Designing an antibody against an SCP2 domain protein

The target is an SCP2 domain-containing protein from Oceanospirillales, possibly one domain of a longer chain. The site is a surface of helices and loops, with a little strand.

Target sequence: MKFRLLLIGLGFLMKRASSNNPAFIKKLEGKDMSFEISSDDGVCRAFRVKDNKVSSSGGQAKDPEFCLRFNTAEEGFKALTAKNAQLAFMKGIQDKTIRVEGNPMSLMWFQGIAGMVVPKKKKKKKKEAA

The binder is an antibody Fv with a heavy chain (HC) and a light chain (LC), starting from: VH: EVQLQESGPSLVKPSQTLSLTCSVTGDSSFFYMWSWIRKFPGNKLEYMGYIFFDQYVVYHPSLKSRISITRDTSKNQYYLQLNSVTTEDTATYYCARFGLDYWGQGTSVTVSS VL: DIVLTQSPATLSVTPGDSVSLSCRASQSITINLHWYQQKSHESPRLLIKYGDEQASGIPSRFSGSGSGTDFTLSINSVETEDFGMYFCQQISNNWPTFGGGTKLEIK

Computed backbone of the complex, before any changes:
């Protein structure tokens, strides 16, 4: 359940950013592709990037540029919400609990645009300003 | 903090194989894509290729027939092999994290008789 | 292949001057351009990502601008430590290419 809601939320945030965030829109220029994020226990969400917009829907993507697959929804949730998501992805891919199918350069692009829409915590500012 | 170090011979004869090693240490040692770049005399940079985890590799089209990039995960090392070298392969060779935010110090290789 | 043309090839300045370095792409790369500095006997250092984003730890006197085919690296009030080579690099497709570089030298 948490992972399904997380992916729905991610889709909403990306759709909104594709309408009102110029920096995000610039990262979409020239892209005409789909990608898919899923877990083997039944969570699946498709993302479509076209005409500088992002949309998403439940279910499989048609002809995805890449697929990001998790063994379980819990592992997917933990990886996408980890403090160091890149490290969590690297360990998961090496351990085979996370699988990347298709173009691996698209994972780098995805991490970049996902980072633009996920709310950031300001822990460094709070402790350093004392 | 990522540290990269290139090692290998500084002199190679024409027609031989150039073999270089990149040793990676630090928190990003698990990063999934690693690159080789070279800088020719005259300051021209060439991106030679990269490797993703399980030896999924992409090479510069002009080098494709004679380049090999491989990895040893137990040693956290990445290797460049360039066959049939000529004097035109004289360059400083760098390994780098794919985003090119961390570079090794570079190793100068001369190809001559 | 996308060709990046940097100009000028050499730029001679006095510390304290402000300068602009040009990088032009043979086709649109949108914002997918990075700038690097390489001082003598050092490795390249990433300065600017995606046309205008400063890399971590880069002094504010370095800034980038442009999109499409024309990009500029600006250095406001050059310091003695800034002399060296500057390269642009594109990543708009799966194969990065570099510009020929601009040498920034003391007048």
């Amino acid at each position: 359940m948490k992972f399904r809601l997380l992916l729905i939320g991610l889709g909403f945030l990306m759709k909104r950013a594709s309408s009102n965030n110029p920096a995000f829109i610039k990262k979409l220029e020239g892209k005409d592709m789909s990608f898919e994020i899923s877990s083997d226990d039944g969570v699946c969400r498709a993302f479509r990037v076209k005409d500088n917009k992002v949309s998403s829907s439940g279910g499989q993507a048609k002809d995805p540029e890449f697929c990001l697959r998790f063994n379980t929804a819990e592992e997917g949730f933990k990886a996408l919400t980890a403090k160091n998501a890149q490290l969590a992805f690297m360990k998961g891919i090496q351990d085979k609990t996370i699988r990347v199918e298709g173009n691996p350069m698209s994972l780098m692009w995805f991490q970049g645009i996902a980072g633009m829409v996920v709310p950031k915590k300001k822990k460094k500012k709070k402790k350093e300003a004392a | 903090e990522v540290q990269l170090q290139e090692s290998g011979p500084s002199l190679v004869k024409p027609s031989q194989t150039l073999s270089l090693t990149c040793s990676v240490t630090g928190d990003s040692s698990f990063f999934y894509m690693w690159s080789w770049i070279r800088k020719f005399p005259g300051n021209k940079l060439e991106y030679m290729g990269y490797i993703f985890f399980d030896q999924y590799v992409v090479y510069h089209p002009s080098l494709k027939s004679r380049i090999s990039i491989t990895r040893d995960t137990s040693k956290n090392q990445y290797y460049l092999q360039l066959n049939s070298v000529t004097t035109e392969d004289t360059a400083t060779y760098y390994c780098a994290r794919f985003g090119l935010d961390y570079w090794g110090q570079g190793t100068s290789v001369t190809v001559s008789s | 292949d996308i060709v990046l043309t940097q100009s000028p090839a050499t730029l001679s300045v006095t510390p304290g001057d402000s300068v602009s370095l040009s990088c032009r792409a043979s086709q649109s790369i949108t914002i997918n351009l990075h700038w690097y500095q390489q001082k003598s006997h050092e490795s390249p250092r990433l300065l600017i990502k995606y046309g205008d984003e400063q890399a971590s730890g880069i002094p504010s006197r370095f800034s980038g601008s442009g999109s499409g085919t024309d990009f500029t690296l600006s250095i406001n009030s050059v310091e003695t430590e800034d002399f060296g080579m500057y390269f642009c690099q594109q990543i708009s497709n799966n194969w990065p290419t570099f510009g020929g570089g601009t040498k920034l030298e003391i007048k």

Numbering runs sequentially along each chain, and residues without HC or LC belong to the target. Every structure and outcome here is a model's prediction, untested by experiment. Each round is compared with the reference, the best design so far. The first reference is the starting design, which the model cannot place reliably on the target.

Would HC M33→L, F53→L and Y56→I make the predicted binding better or worse? Better than the reference. A defined interface appears, with HC L33 against P104, M105 and M108, HC L53 against I93, and HC I56 against V100 and P104. Aliphatic side chains plausibly suit this nonpolar patch, though no single swap can be credited. This becomes the reference.

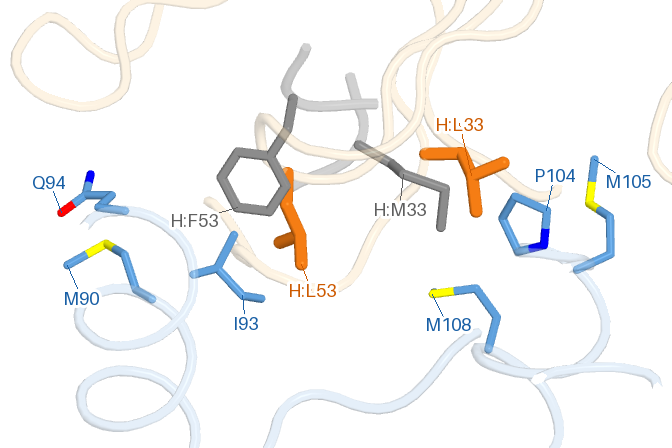
HC M33→L and F53→L near I93, P104, M105 and M108, with old side chains gray, new ones orange and target residues blue. Dashes in these pictures mark polar contacts in a single prediction; the description keeps to bonds found in a majority of the models.

Would HC S29→G with LC I31→L and N94→Q bind weaker in the model, or stronger? Probably neither; roughly equal. LC L31 and LC Q94 firm up faint contacts with E29 and N103, and the HC F30 backbone hydrogen-bonds to Q86. But HC F31 leaves Q86 and HC Y32 leaves M108, so gains and losses may cancel. The reference stays.

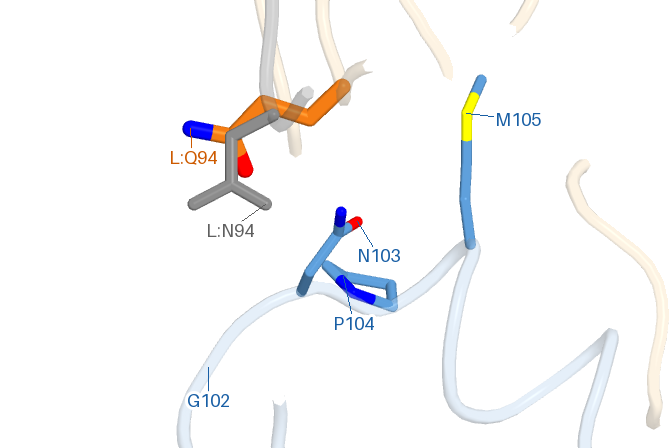
LC N94→Q near G102, N103, P104 and M105.

Would LC T30→S, N32→D, N93→T and N94→Q help or hurt the predicted interaction? Help, greatly. LC D32 forms a salt bridge with K31 where the neutral asparagine had no lasting contact. LC S30 adds K31 to its contact with G30, and LC Q94 settles against N103 and P104, while LC T93 stays peripheral. Elsewhere the light chain reaches K26, K27 and W109. Answering a lysine-rich edge with an acid is a likely contributor. All four swaps are carried forward.

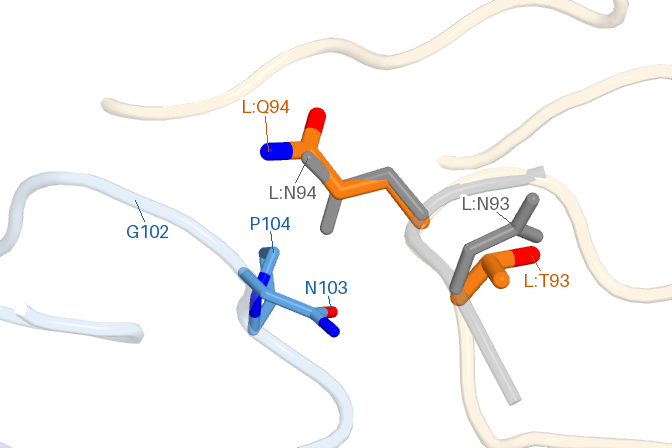
LC N94→Q and N93→T near G102, N103 and P104.

Do HC L53→I with LC S92→T and Q94→R improve the predicted affinity? No, it is about equal. HC I53 still meets I93, and LC T92 keeps the backbone hydrogen bond to N103. LC R94 trades contact with P104 for a hydrogen bond to the G102 backbone. Little changes overall, and the reference stands.

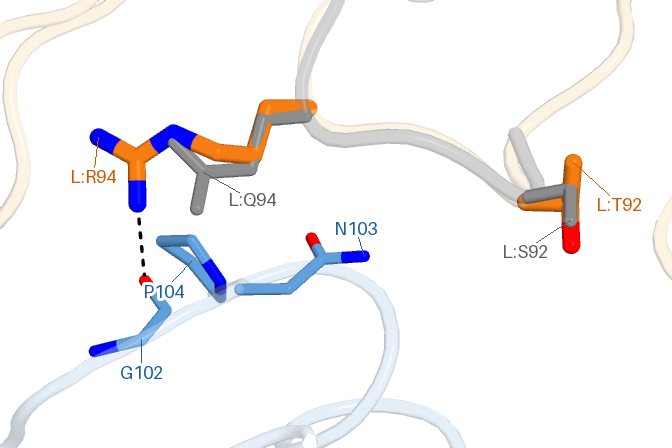
LC Q94→R and S92→T near G102, N103 and P104.

Would HC F31→I with LC D32→A, Y50→D and D52→K bind better or worse in the model? Far worse than the reference. The salt bridges to K31 and K26 vanish, as does the LC Y50 contact with W109. HC I31 keeps M90 and exchanges Q111 for F89. New bridges, from LC D50 to K27 and LC K52 to E29, apparently cannot compensate. The swaps are dropped.

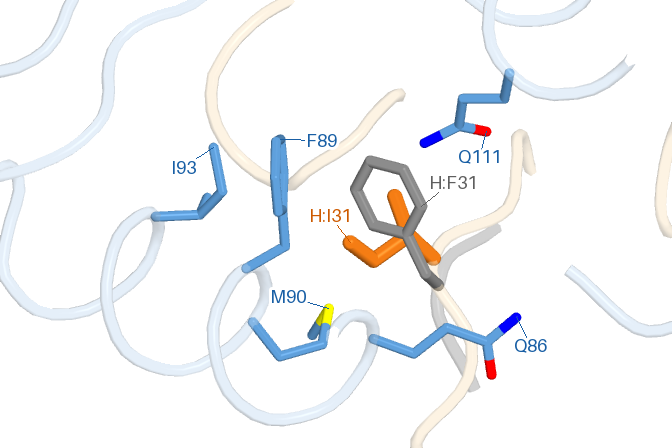
HC F31→I near Q86, F89, M90, I93 and Q111.

Would HC F31→V, Y50→N and I56→N be expected to bind weaker, or stronger? Weaker, most likely. HC V31 only grazes M90, and the two asparagines lose P104 and merely brush M105 and V100. Smaller or more polar side chains probably cover this nonpolar surface poorly, so the reference remains.

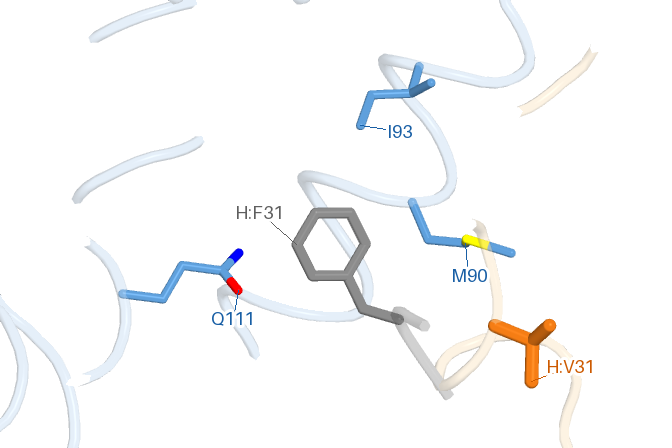
HC F31→V near M90, I93 and Q111.

Would HC L33→I and F98→R with LC I91→M help or hurt the modelled interaction? Hurt, badly. All three original residues touch M105, and the model can no longer settle on a placement for the variant. A charged arginine beside M105 and M108 is a plausible culprit, but there are no new contacts to confirm it. Nothing is kept.

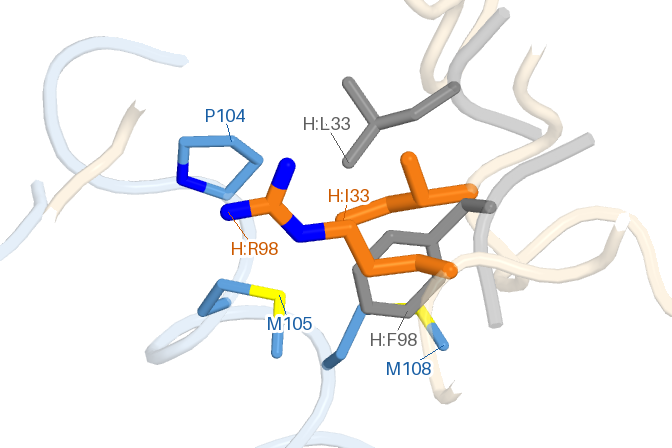
HC L33→I and F98→R near P104, M105 and M108.

Do HC Q55→V and F98→Q with LC S30→G and Q54→L give better predicted affinity? No, much poorer. Valine cannot make the hydrogen bonds that HC Q55 offered to the backbone of I98 and V100. HC Q98 loses M105 and M108, LC G30 loses K31, and LC position 54 stays out of contact. The binder shifts, shedding contacts with V100, P104 and L107. The reference holds.

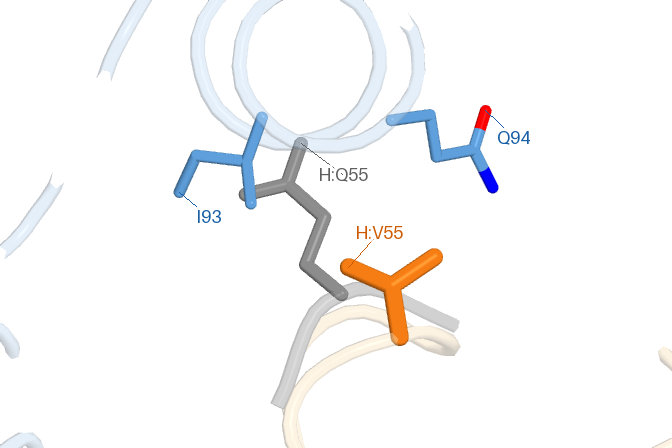
HC Q55→V near I93 and Q94, with the old binder laid onto the new pose.

Would HC D54→N and Q55→E with LC S30→G and S92→K bind better or worse in the model? Far worse than the reference. HC E55 gains a salt bridge to K96 but gives up the backbone hydrogen bonds, while HC N54 stays clear of the target. LC G30 again loses K31, and LC K92 only skims N103 where serine made a backbone hydrogen bond. Those lost anchors may outweigh the new charge pair. This set is discarded.

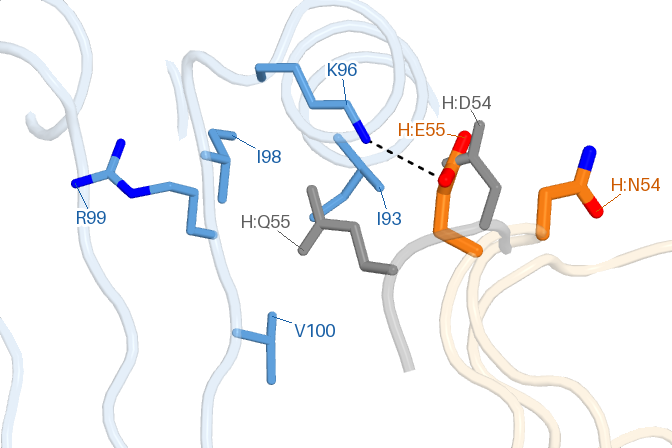
HC Q55→E and D54→N near I93, K96, I98, R99 and V100.

Would HC S29→A and F52→Y with LC Q94→H be predicted to bind weaker, or stronger? Much weaker, most likely. HC Y52 adds V100 and P104 to its L107 contact, while HC I56 loses V100. LC H94 leaves P104 but gains a backbone hydrogen bond to N103, and HC A29 brushes Q86. These contacts do not explain so large a drop. The reference is unchanged.

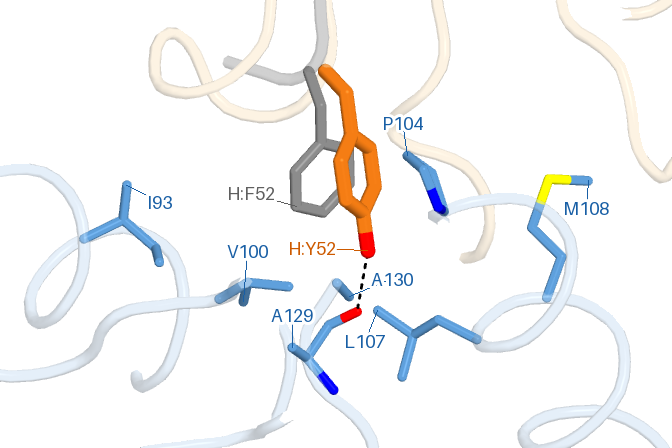
HC F52→Y near V100, P104, L107 and M108.

Would LC S92→K, Q94→K and P96→Y help or hurt the predicted interaction? Help. LC K92 keeps the backbone hydrogen bond to N103, adds another to the backbone of the target's D32, and forms a salt bridge with E65. Where proline simply touched M105, LC Y96 also hydrogen-bonds to N103 and the M105 backbone. LC K94 stays on N103. Since LC S92→K also appeared in a much poorer variant, its value may depend on the swaps around it. This is the new reference.

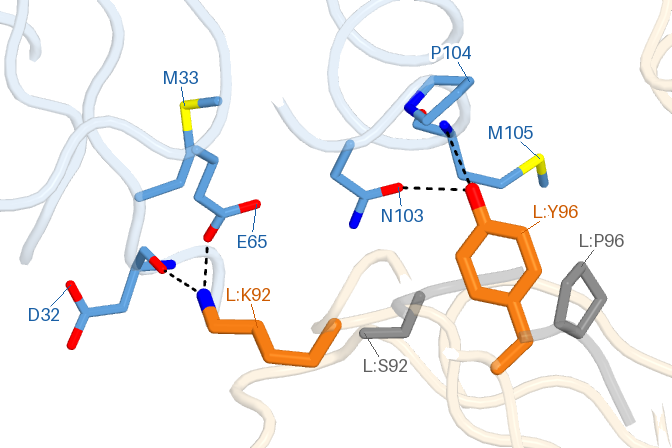
LC S92→K and P96→Y near the target's D32, E65, N103 and M105.

Do HC Y50→M and Q55→V with LC S30→R raise the predicted affinity? No, it is far poorer. LC R30 bridges to E65 and bonds to the backbone of the target's D32, but leaves K31. HC M50 retains P104, while HC V55 loses the hydrogen bond that glutamine makes to the I93 backbone in this reference. Heavy-chain contacts with F89, I93 and V100 also slip, perhaps costing more than the arginine gains. The reference stays.

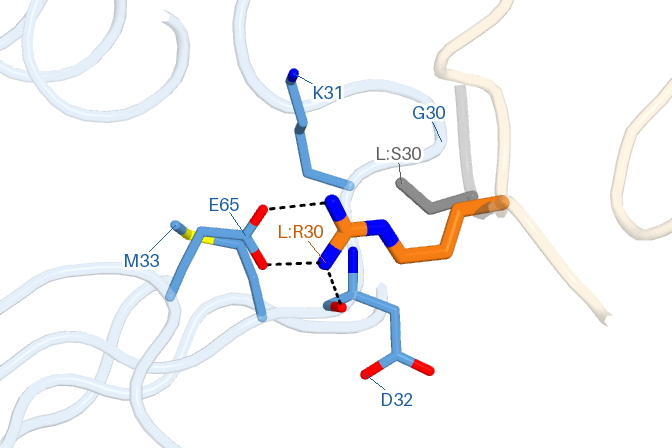
LC S30→R near G30, K31, D32 and E65 of the target.

Would LC I31→L, D52→S and K94→R bind better or worse in the model? Far worse than the reference. LC S52 gives up the salt bridge to K26, though it also removes an acid from beside E29. LC L31 and LC S30 both lose K31, while LC R94 still meets N103. A looser hold on the lysines is a reasonable explanation. The swaps are set aside.

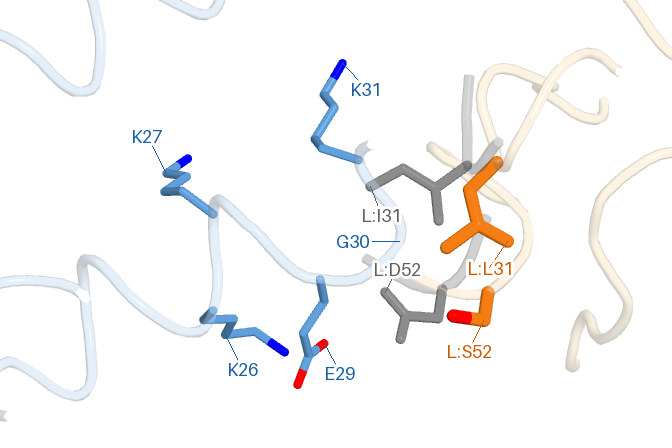
LC I31→L and D52→S near K26, K27, E29, G30 and K31.

Would HC F98→L with LC I31→L and Y50→L be expected to bind weaker, or stronger? Much weaker, most likely. HC L98 meets M105 where phenylalanine only grazed M108, but LC L50 loses W109, which a flat ring may suit better. LC L31 trades K31 for E29. That swap was tolerated in an earlier combination, so blame is hard to assign. The reference remains.

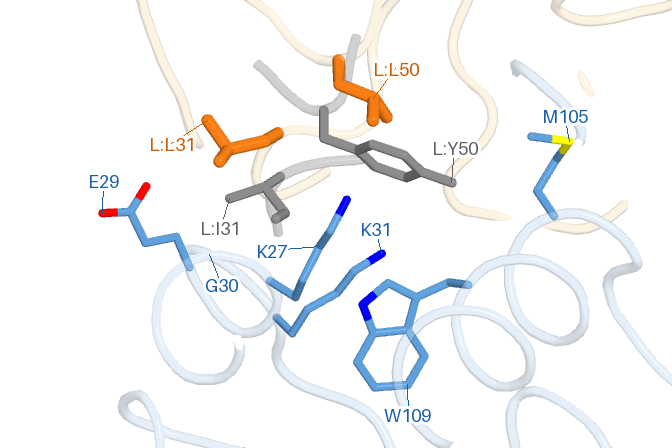
LC I31→L and Y50→L near E29, G30, K31 and W109.

Would HC F30→I with LC S30→G and Y96→L help or hurt the predicted interaction? Hurt, considerably. HC I30 keeps M90 but loses I93 and Q94, and LC G30 loses K31 and the target's D32. LC L96 still touches M105 but has no hydroxyl for hydrogen bonding, and HC L33 comes away from P104 and M105. Both chains appear to loosen, and none of this is kept.

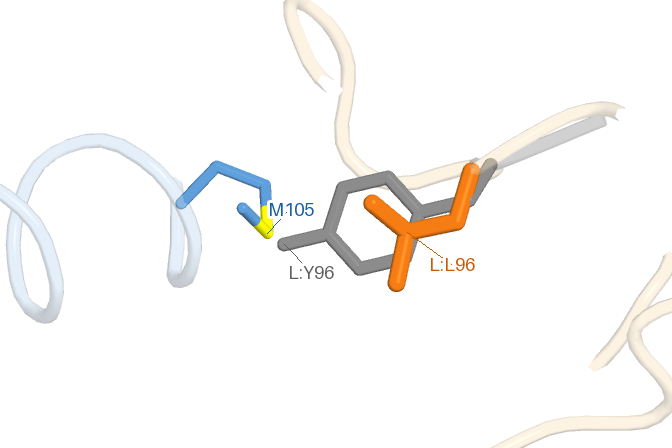
LC Y96→L near M105, with the old binder laid onto the new pose.

The best design overall is the one that introduced LC P96→Y, with a confidently modelled interface and far better predicted binding than the start. It carries HC M33→L, F53→L and Y56→I, and LC T30→S, N32→D, S92→K, N93→T, N94→K and P96→Y.

Final sequences: VH: EVQLQESGPSLVKPSQTLSLTCSVTGDSSFFYLWSWIRKFPGNKLEYMGYIFLDQIVVYHPSLKSRISITRDTSKNQYYLQLNSVTTEDTATYYCARFGLDYWGQGTSVTVSS VL: DIVLTQSPATLSVTPGDSVSLSCRASQSISIDLHWYQQKSHESPRLLIKYGDEQASGIPSRFSGSGSGTDFTLSINSVETEDFGMYFCQQIKTKWYTFGGGTKLEIK

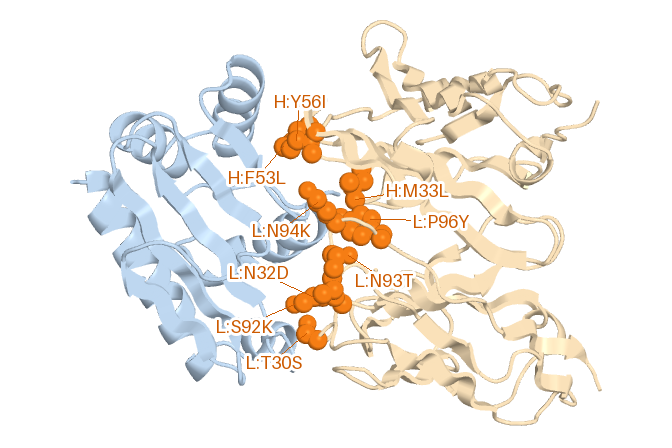
The whole final complex, with the target pale blue, the binder pale orange and side chains that differ from the start as orange spheres.

What does this target want? Because swaps came in groups, the lessons are inferences. The predictions favor nonpolar cover from the heavy chain: aromatic HC F30 and F31 over F89, M90 and I93, and HC L33, Y50, F52, L53 and I56 across I93, V100, P104, M105, L107 and M108. HC Q55 adds an amide that can bond to the target's backbone.

On the light chain, they favor acids at LC 32, 52 and 53 facing K31, K26 and K27, with LC S30 and I31 close against K31 and a ring at LC 50 beside W109. Around N103 and M105, they favor backbone hydrogen bonds from LC I91 and K92, the latter also reaching E65, and a tyrosine at LC 96. LC 94 appears more flexible in what it accepts.

The predictions argue against shrinking the interface aromatics, making the nonpolar contacts polar, or removing the acids that face lysines. Every variant that replaced HC Q55, HC F98 or LC S30 fared far worse, and a new salt bridge was no guarantee of improvement when established contacts were lost.